# Swapping side chains on a nanobody against a death-on-curing toxin

The target is a type II toxin-antitoxin system death-on-curing family toxin from Demequina.

Target sequence: MDSYAGASRSVSVRLAPQHALRANEYLLGRSALLINQHGLESALERPFATFEGVPLHPTLISQAAALLEALCQNHPFDDGNKRTAWMLTLAFLRLNGSPLDAIDNDQAAEFVEGVVEHRYTPDEIAAWLSERSSPTQWR

Starting nanobody, numbered sequentially along its chain: QVQLVESGGGLVQAGDSLRLSCAASGRTSDIKELGWFRQAPGKERERVASIRVRTGSTDYADSVKGRFTISRDNAKRTLYLQMNTLKPEDTAVYYCAANTRYNETYWGQGTQVTVSS

Computed backbone of the complex, before any changes:
């Protein structure tokens, strides 16, 4: 059975661990220091999780929300985890054709802090991202 | 389900103005962005203008900037495209489109605009 009618039928492009290392390195100005490599790998795979062959995150936006939440929770780097998680979420959405709008840095930081502090449900995270994204191609 | 019906197309002379309308019905509360697209013969469909429902923020293709204005009337659930200073290169089928918070896109049937020199 296909996913919900509004879900994308194409497979989303995955981020690789080296994308995360480069993002963290860029932000900190030094080589990335992973303190939890399994946590990074698990977070990057979270958008594609299935249960009994059915995607747990059937839409691109729900995949992005799952990615952001998992990176925030898993804390894979010694430093810069919030900013790295945000950067990777932006990259994931852009790579998959639904980039986020230009968002004020303070607004983005406050949102990510809320994710880290568990102030939002997964659906609320997805809604926040959805309202601020637009597809590059309207299909 | 969202249904979109365009109207207001026709044949006009270069320099004329024309206003397109698009009536939206169905689950319009899911719509996050509305847009006008056009397709000339032998060309790919291109975005002309779009408007974000939440913020009212607009975006325009460079080729129409300053000549076309997108707007909407929330009470009537109607999207408009005011086209001023029309040129022969604006000749195309114009489509209304809606993008939902689920990233689904719904399209109208299209309305022909023909601009003669």

All structures and effects on binding described here come from computational predictions, not measurements.

## Around the target's C-terminal tail

The binder's N99, in CDR3, rests against the target's P135 and W138. Should we worry that N99→L might wreck binding?

Result: Yes, binding is predicted to worsen, so the starting design remains the current lead. Leucine keeps the target's W138 but trades P135 for T136, and the binder's T105 loses the target's R139. The swap seems to seat the tail less well in this setting.

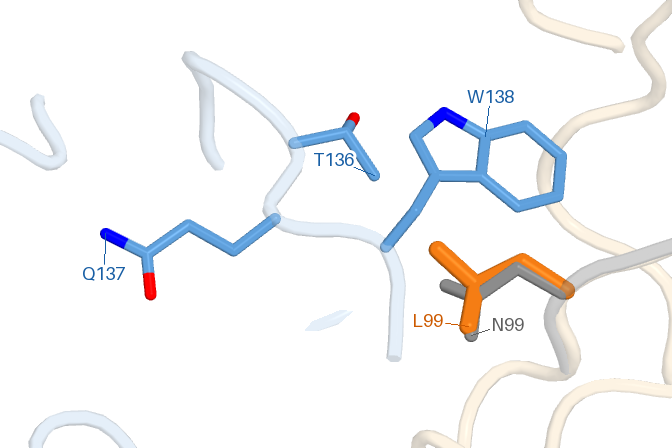
N99→L near the target's T136, Q137 and W138, with the old binder overlaid on the new pose, the old side chain gray, the new one orange and target residues blue. In every panel, a dashed line is a polar contact in that particular model; the text follows the consensus of the predictions, so the two can differ.

In CDR1, the binder's K32 hydrogen-bonds to the target's S133 and to the backbone of both S130 and S133. Does binding survive K32→Q intact?

Result: No, predicted binding weakens sharply. The candidate cannot be placed on the target with confidence. Lysine's charged tip probably suits these backbone oxygens in a way that a shorter, neutral glutamine cannot match.

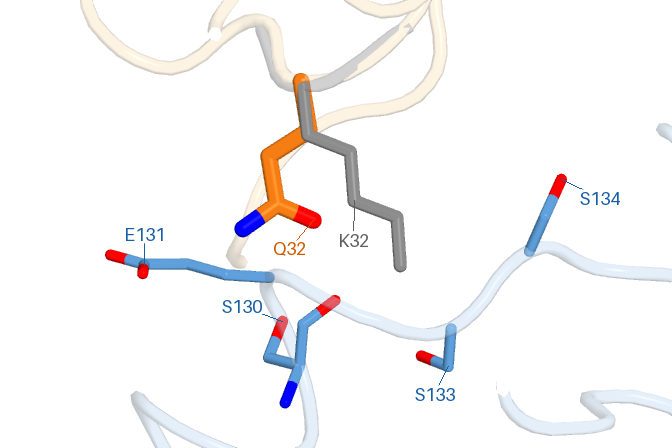
K32→Q overlaid on the earlier pose, beside the target's S130, E131, S133 and S134.

Next door, the binder's E33 hydrogen-bonds to the target's S134 and lies against its W138. Does E33→M make this a better binder?

Result: Yes, a far better one in the prediction, and it becomes the current lead. Methionine gives up the hydrogen bond but stays on the tryptophan. The pose shifts, bringing the binder's R47 and S50 onto that ring and its F37 onto the target's Q137. A flexible, nonpolar chain is likely a better neighbor for tryptophan than a partly buried charge.

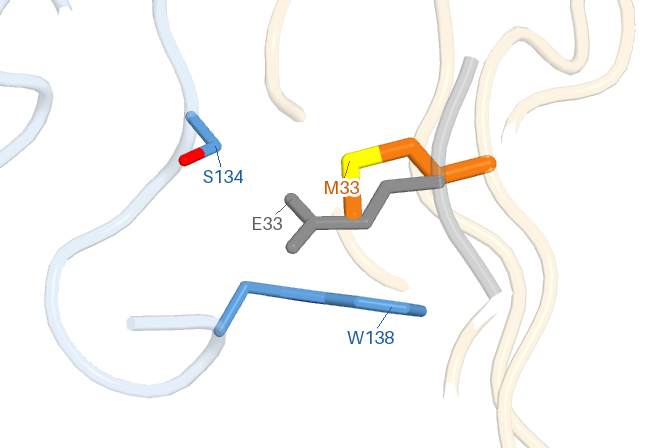
E33→M with the target's S134 and W138.

The binder's G35 only grazes the target's W138. Is there reason to fear G35→S?

Result: Yes, binding is predicted to get much worse. Serine does press on the tryptophan, but the pose moves and the contacts just gained by the binder's F37, R47 and S50 disappear. Even a small side chain may take up space the ring needs.

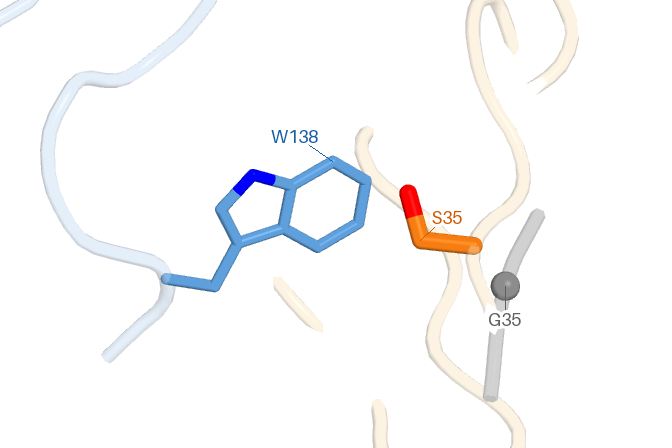
G35→S beside the target's W138.

In the current lead, N99 still touches the target's P135 and W138. Does binding come through N99→W unharmed?

Result: No, it is expected to weaken. The new tryptophan keeps both partners and adds the target's S134, but the binder's K32 loses its hydrogen bonds to the target backbone. Making room for so large a ring may pull the lysine out of place.

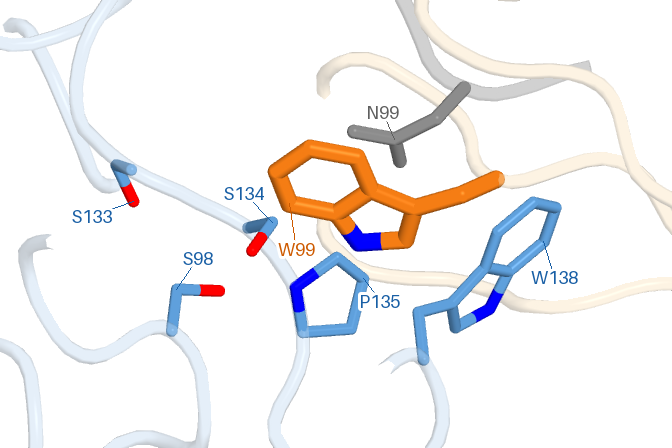
N99→W among the target's S98, S133, S134, P135 and W138.

N99→I puts a smaller, branched side chain where asparagine meets the target's P135 and W138. Does it improve the binder?

Result: No, it is modelled as a worse one. Isoleucine holds the same partners, but the binder's N103 loses contacts with the target's S98, S133 and S134. Branching close to the backbone may disturb the rest of CDR3.

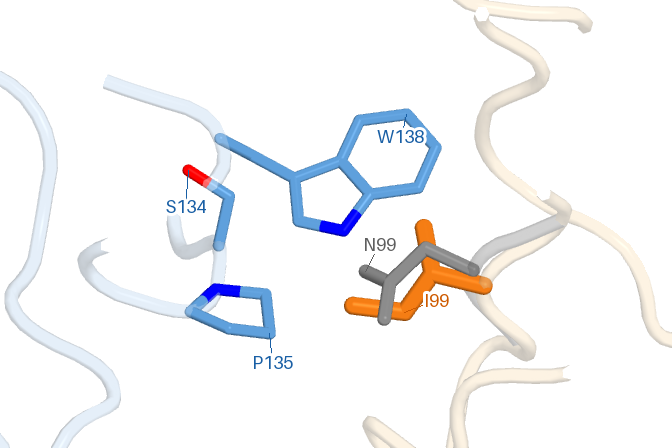
N99→I with the target's S134, P135 and W138.

## Beside the target's helices

In CDR2, the binder's R54 lies against the target's E131 and forms a salt bridge with it. Should we be nervous about R54→H?

Result: No, predicted binding stays about the same, and the current lead keeps arginine. Histidine hydrogen-bonds to the same glutamate, which suggests that a polar contact serves about as well as a salt bridge here.

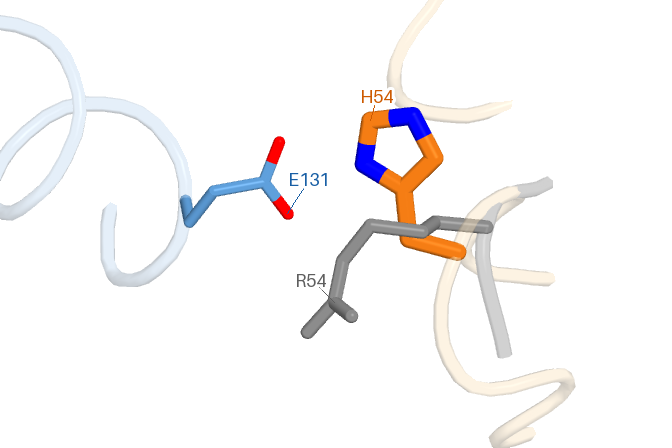
R54→H beside the target's E131.

The binder's N103 hydrogen-bonds to the target's S98 and S133 and touches its I61, S98, S134 and P135. Does binding survive N103→L intact?

Result: Yes, and it is predicted to improve, so the current lead now carries E33→M + N103→L. Leucine settles against the target's L60, I61 and S133. Covering that hydrophobic leucine and isoleucine apparently outweighs the lost hydrogen bonds.

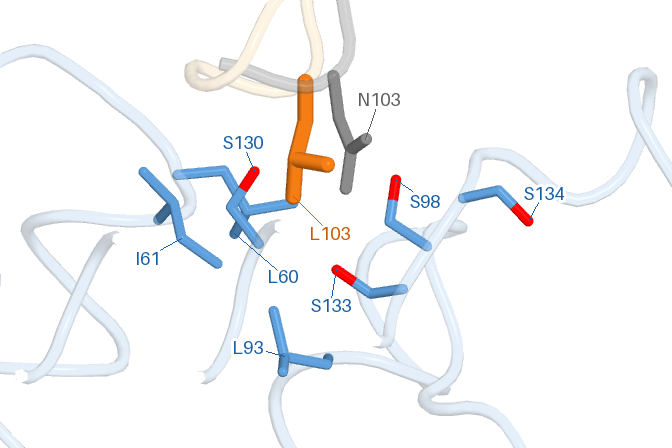
N103→L among target residues including L60, I61, S98 and S133.

## The tryptophan pocket and its rim

The binder's M33 sits against the target's W138. With L103 in place, does the reversal M33→E make a better binder?

Result: No, a worse one by prediction. Glutamate regains its hydrogen bond to the target's S134, yet the binder's R47 and S50 no longer pack against the tryptophan. Again, enclosing the ring seems to matter more than that bond.

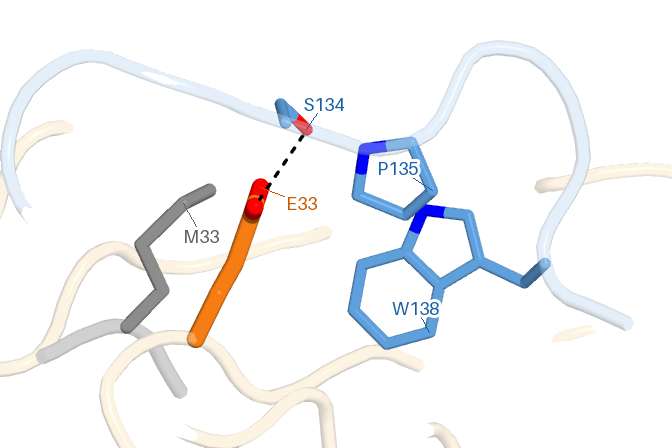
M33→E with the target's S134, P135 and W138.

The binder's R52 forms a salt bridge with the target's D101 and a hydrogen bond to its E131 backbone. Should we worry about R52→L?

Result: Yes, binding is predicted to fall steeply. Leucine finds no lasting partner. The binder's R47 and S50 stop pressing on the target's W138, and the binder's R54 no longer lies against the target's E131. Arginine's reach and charge at position 52 probably anchor this side of the interface.

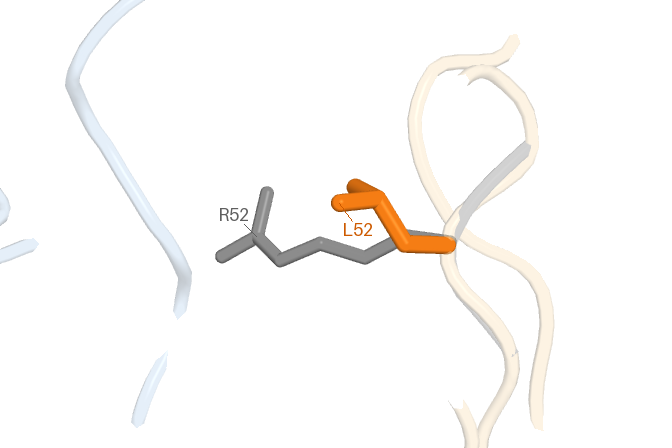
R52→L with the old binder overlaid on the new pose and no target residue near enough to draw.

The binder's small A97 touches the target's W138. Does binding hold up under A97→F?

Result: No, computed binding weakens greatly. Phenylalanine meets the target's P135 instead, and the binder's N99 and T105 both lose the tryptophan. The added ring likely crowds it out of its usual seat.

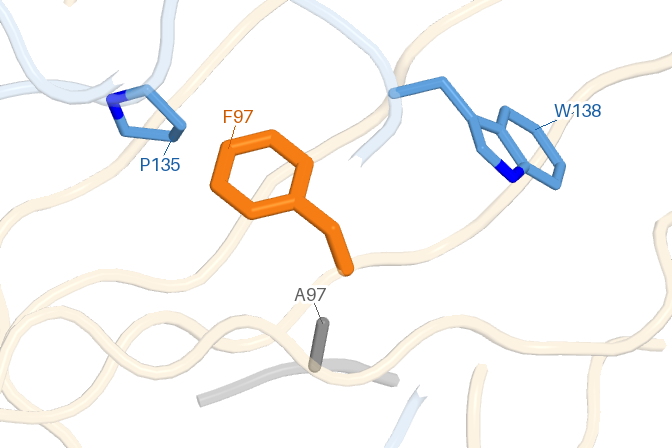
A97→F with the target's P135 and W138.

The binder's N99 still contacts the target's P135 and W138, now in the company of the binder's M33 and L103. Does N99→L make this version a better binder?

Result: Yes, it is predicted to, and the current lead becomes E33→M + N99→L + N103→L. Leucine lies along the target's S134, P135 and W138, and the binder's W107 reaches the target's Q137, although some contacts with the target's E131 and L60 are lost.

The same swap hurt the starting design, where leucine missed the proline. The other two swaps may have positioned the tail to suit it, but no candidate shows which of them matters.

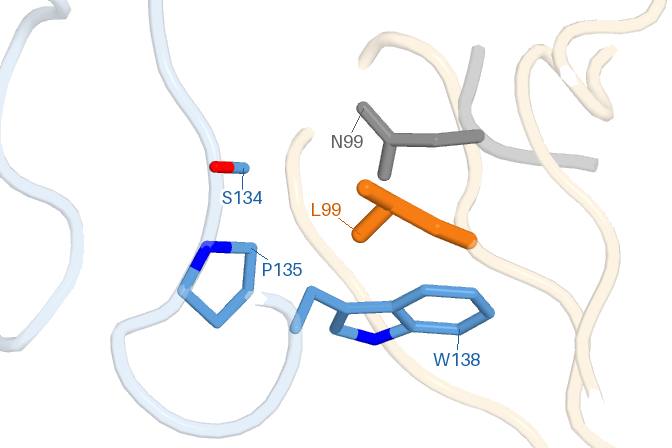
N99→L with the target's S134, P135 and W138.

The binder's Y106 leans on the target's A7, near the target's N-terminus. Is Y106→I cause for concern?

Result: No, it seems to leave predicted binding alone, and tyrosine stays in the current lead. Isoleucine makes no consistent contact with the target, so the tyrosine's contact probably contributes little.

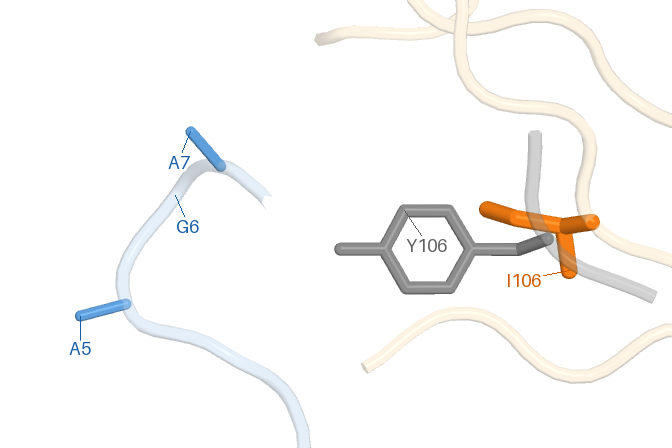
Y106→I near the target's A5, G6 and A7.

The binder's L99 covers the target's S134, P135 and W138. Does binding survive L99→R intact?

Result: No, it is predicted to weaken severely. There is no reliable pose from which to read contacts. A long, charged side chain is plausibly hard to accommodate in this largely nonpolar spot.

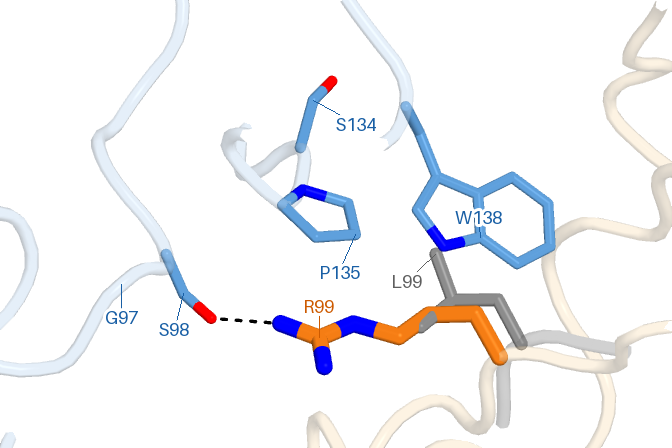
L99→R with target residues including S98, S134, P135 and W138.

The binder's G35 remains just within reach of the target's W138. Does G35→L make a better binder?

Result: No, a far worse one in the prediction, with no dependable placement on the target. Polar serine and nonpolar leucine have both fared badly here, which points to lack of room as the cause.

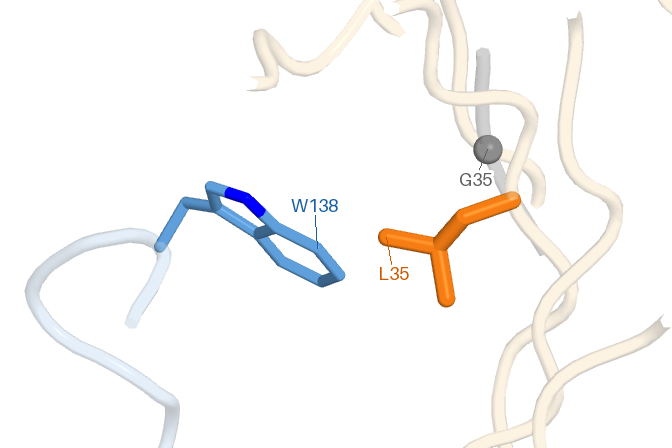
G35→L beside the target's W138.

L99→V shortens the binder side chain that spans the target's S134, P135 and W138. Should that worry us?

Result: Yes, binding is expected to worsen. Valine keeps the proline and tryptophan but misses the serine, and the binder's T105 loses its hold on the target's W138. Valine may be too short, and like isoleucine it branches close to the backbone.

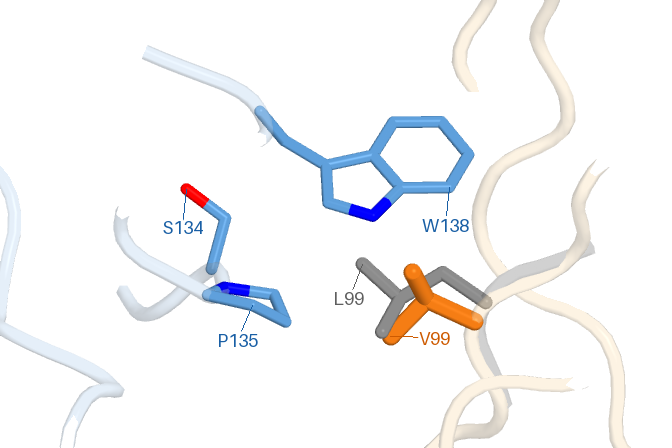
L99→V with the target's S134, P135 and W138.

L99→Y puts an aromatic ring where leucine meets the target's S134, P135 and W138. Does binding come through intact?

Result: No, modelled binding drops sharply. Tyrosine keeps those partners and adds a hydrogen bond to the target's S98, but the binder's T105 and W107 lose the target's W138 and Q137, respectively. As with tryptophan at this position, the bulk appears to cost neighboring residues their contacts.

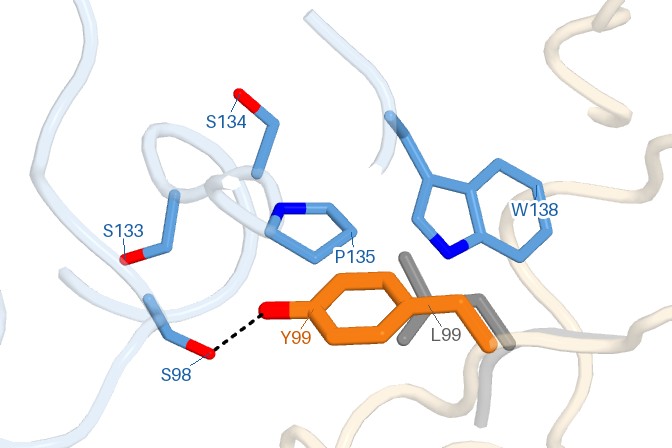
L99→Y among the target's S98, S133, S134, P135 and W138.

## The whole interface

The best design carries E33→M + N99→L + N103→L. It is predicted to bind far better than the starting nanobody, and its interface is modelled with confidence.

Final sequence: QVQLVESGGGLVQAGDSLRLSCAASGRTSDIKMLGWFRQAPGKERERVASIRVRTGSTDYADSVKGRFTISRDNAKRTLYLQMNTLKPEDTAVYYCAALTRYLETYWGQGTQVTVSS

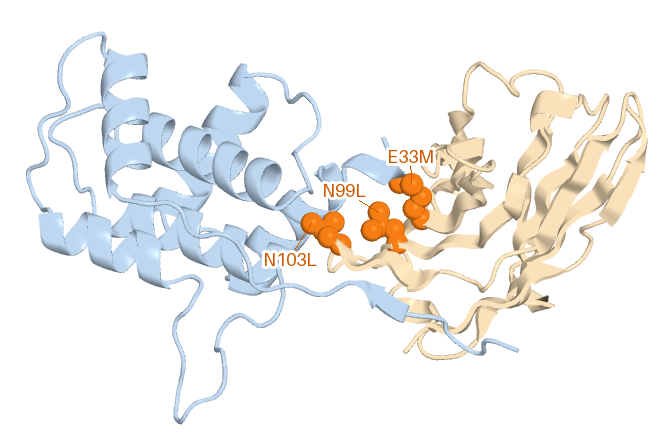
The final complex, with the target pale blue, the binder pale orange and the side chains changed by E33→M + N99→L + N103→L as orange spheres.

Above all, the predictions favor a snug, mostly nonpolar pocket for the target's W138, lined by the binder's M33, F37, R47, S50, A97, L99 and T105. Methionine does better than glutamate at binder position 33, while G35 and A97 appear to need their small size. Position 99 favors leucine once M33 and L103 are present, and the aromatic, charged and beta-branched residues tried there all lower predicted binding.

Outside the pocket, the predictions favor leucine at binder position 103, against the target's I61, and long, positively charged side chains at 32 and 52, facing the target's S130 and S133 backbone and its D101, respectively. Binder positions 54 and 106 each tolerate the swap tried. The changes to avoid are removing those two charged anchors, crowding the tryptophan, and gaining a hydrogen bond at the expense of the packing around it.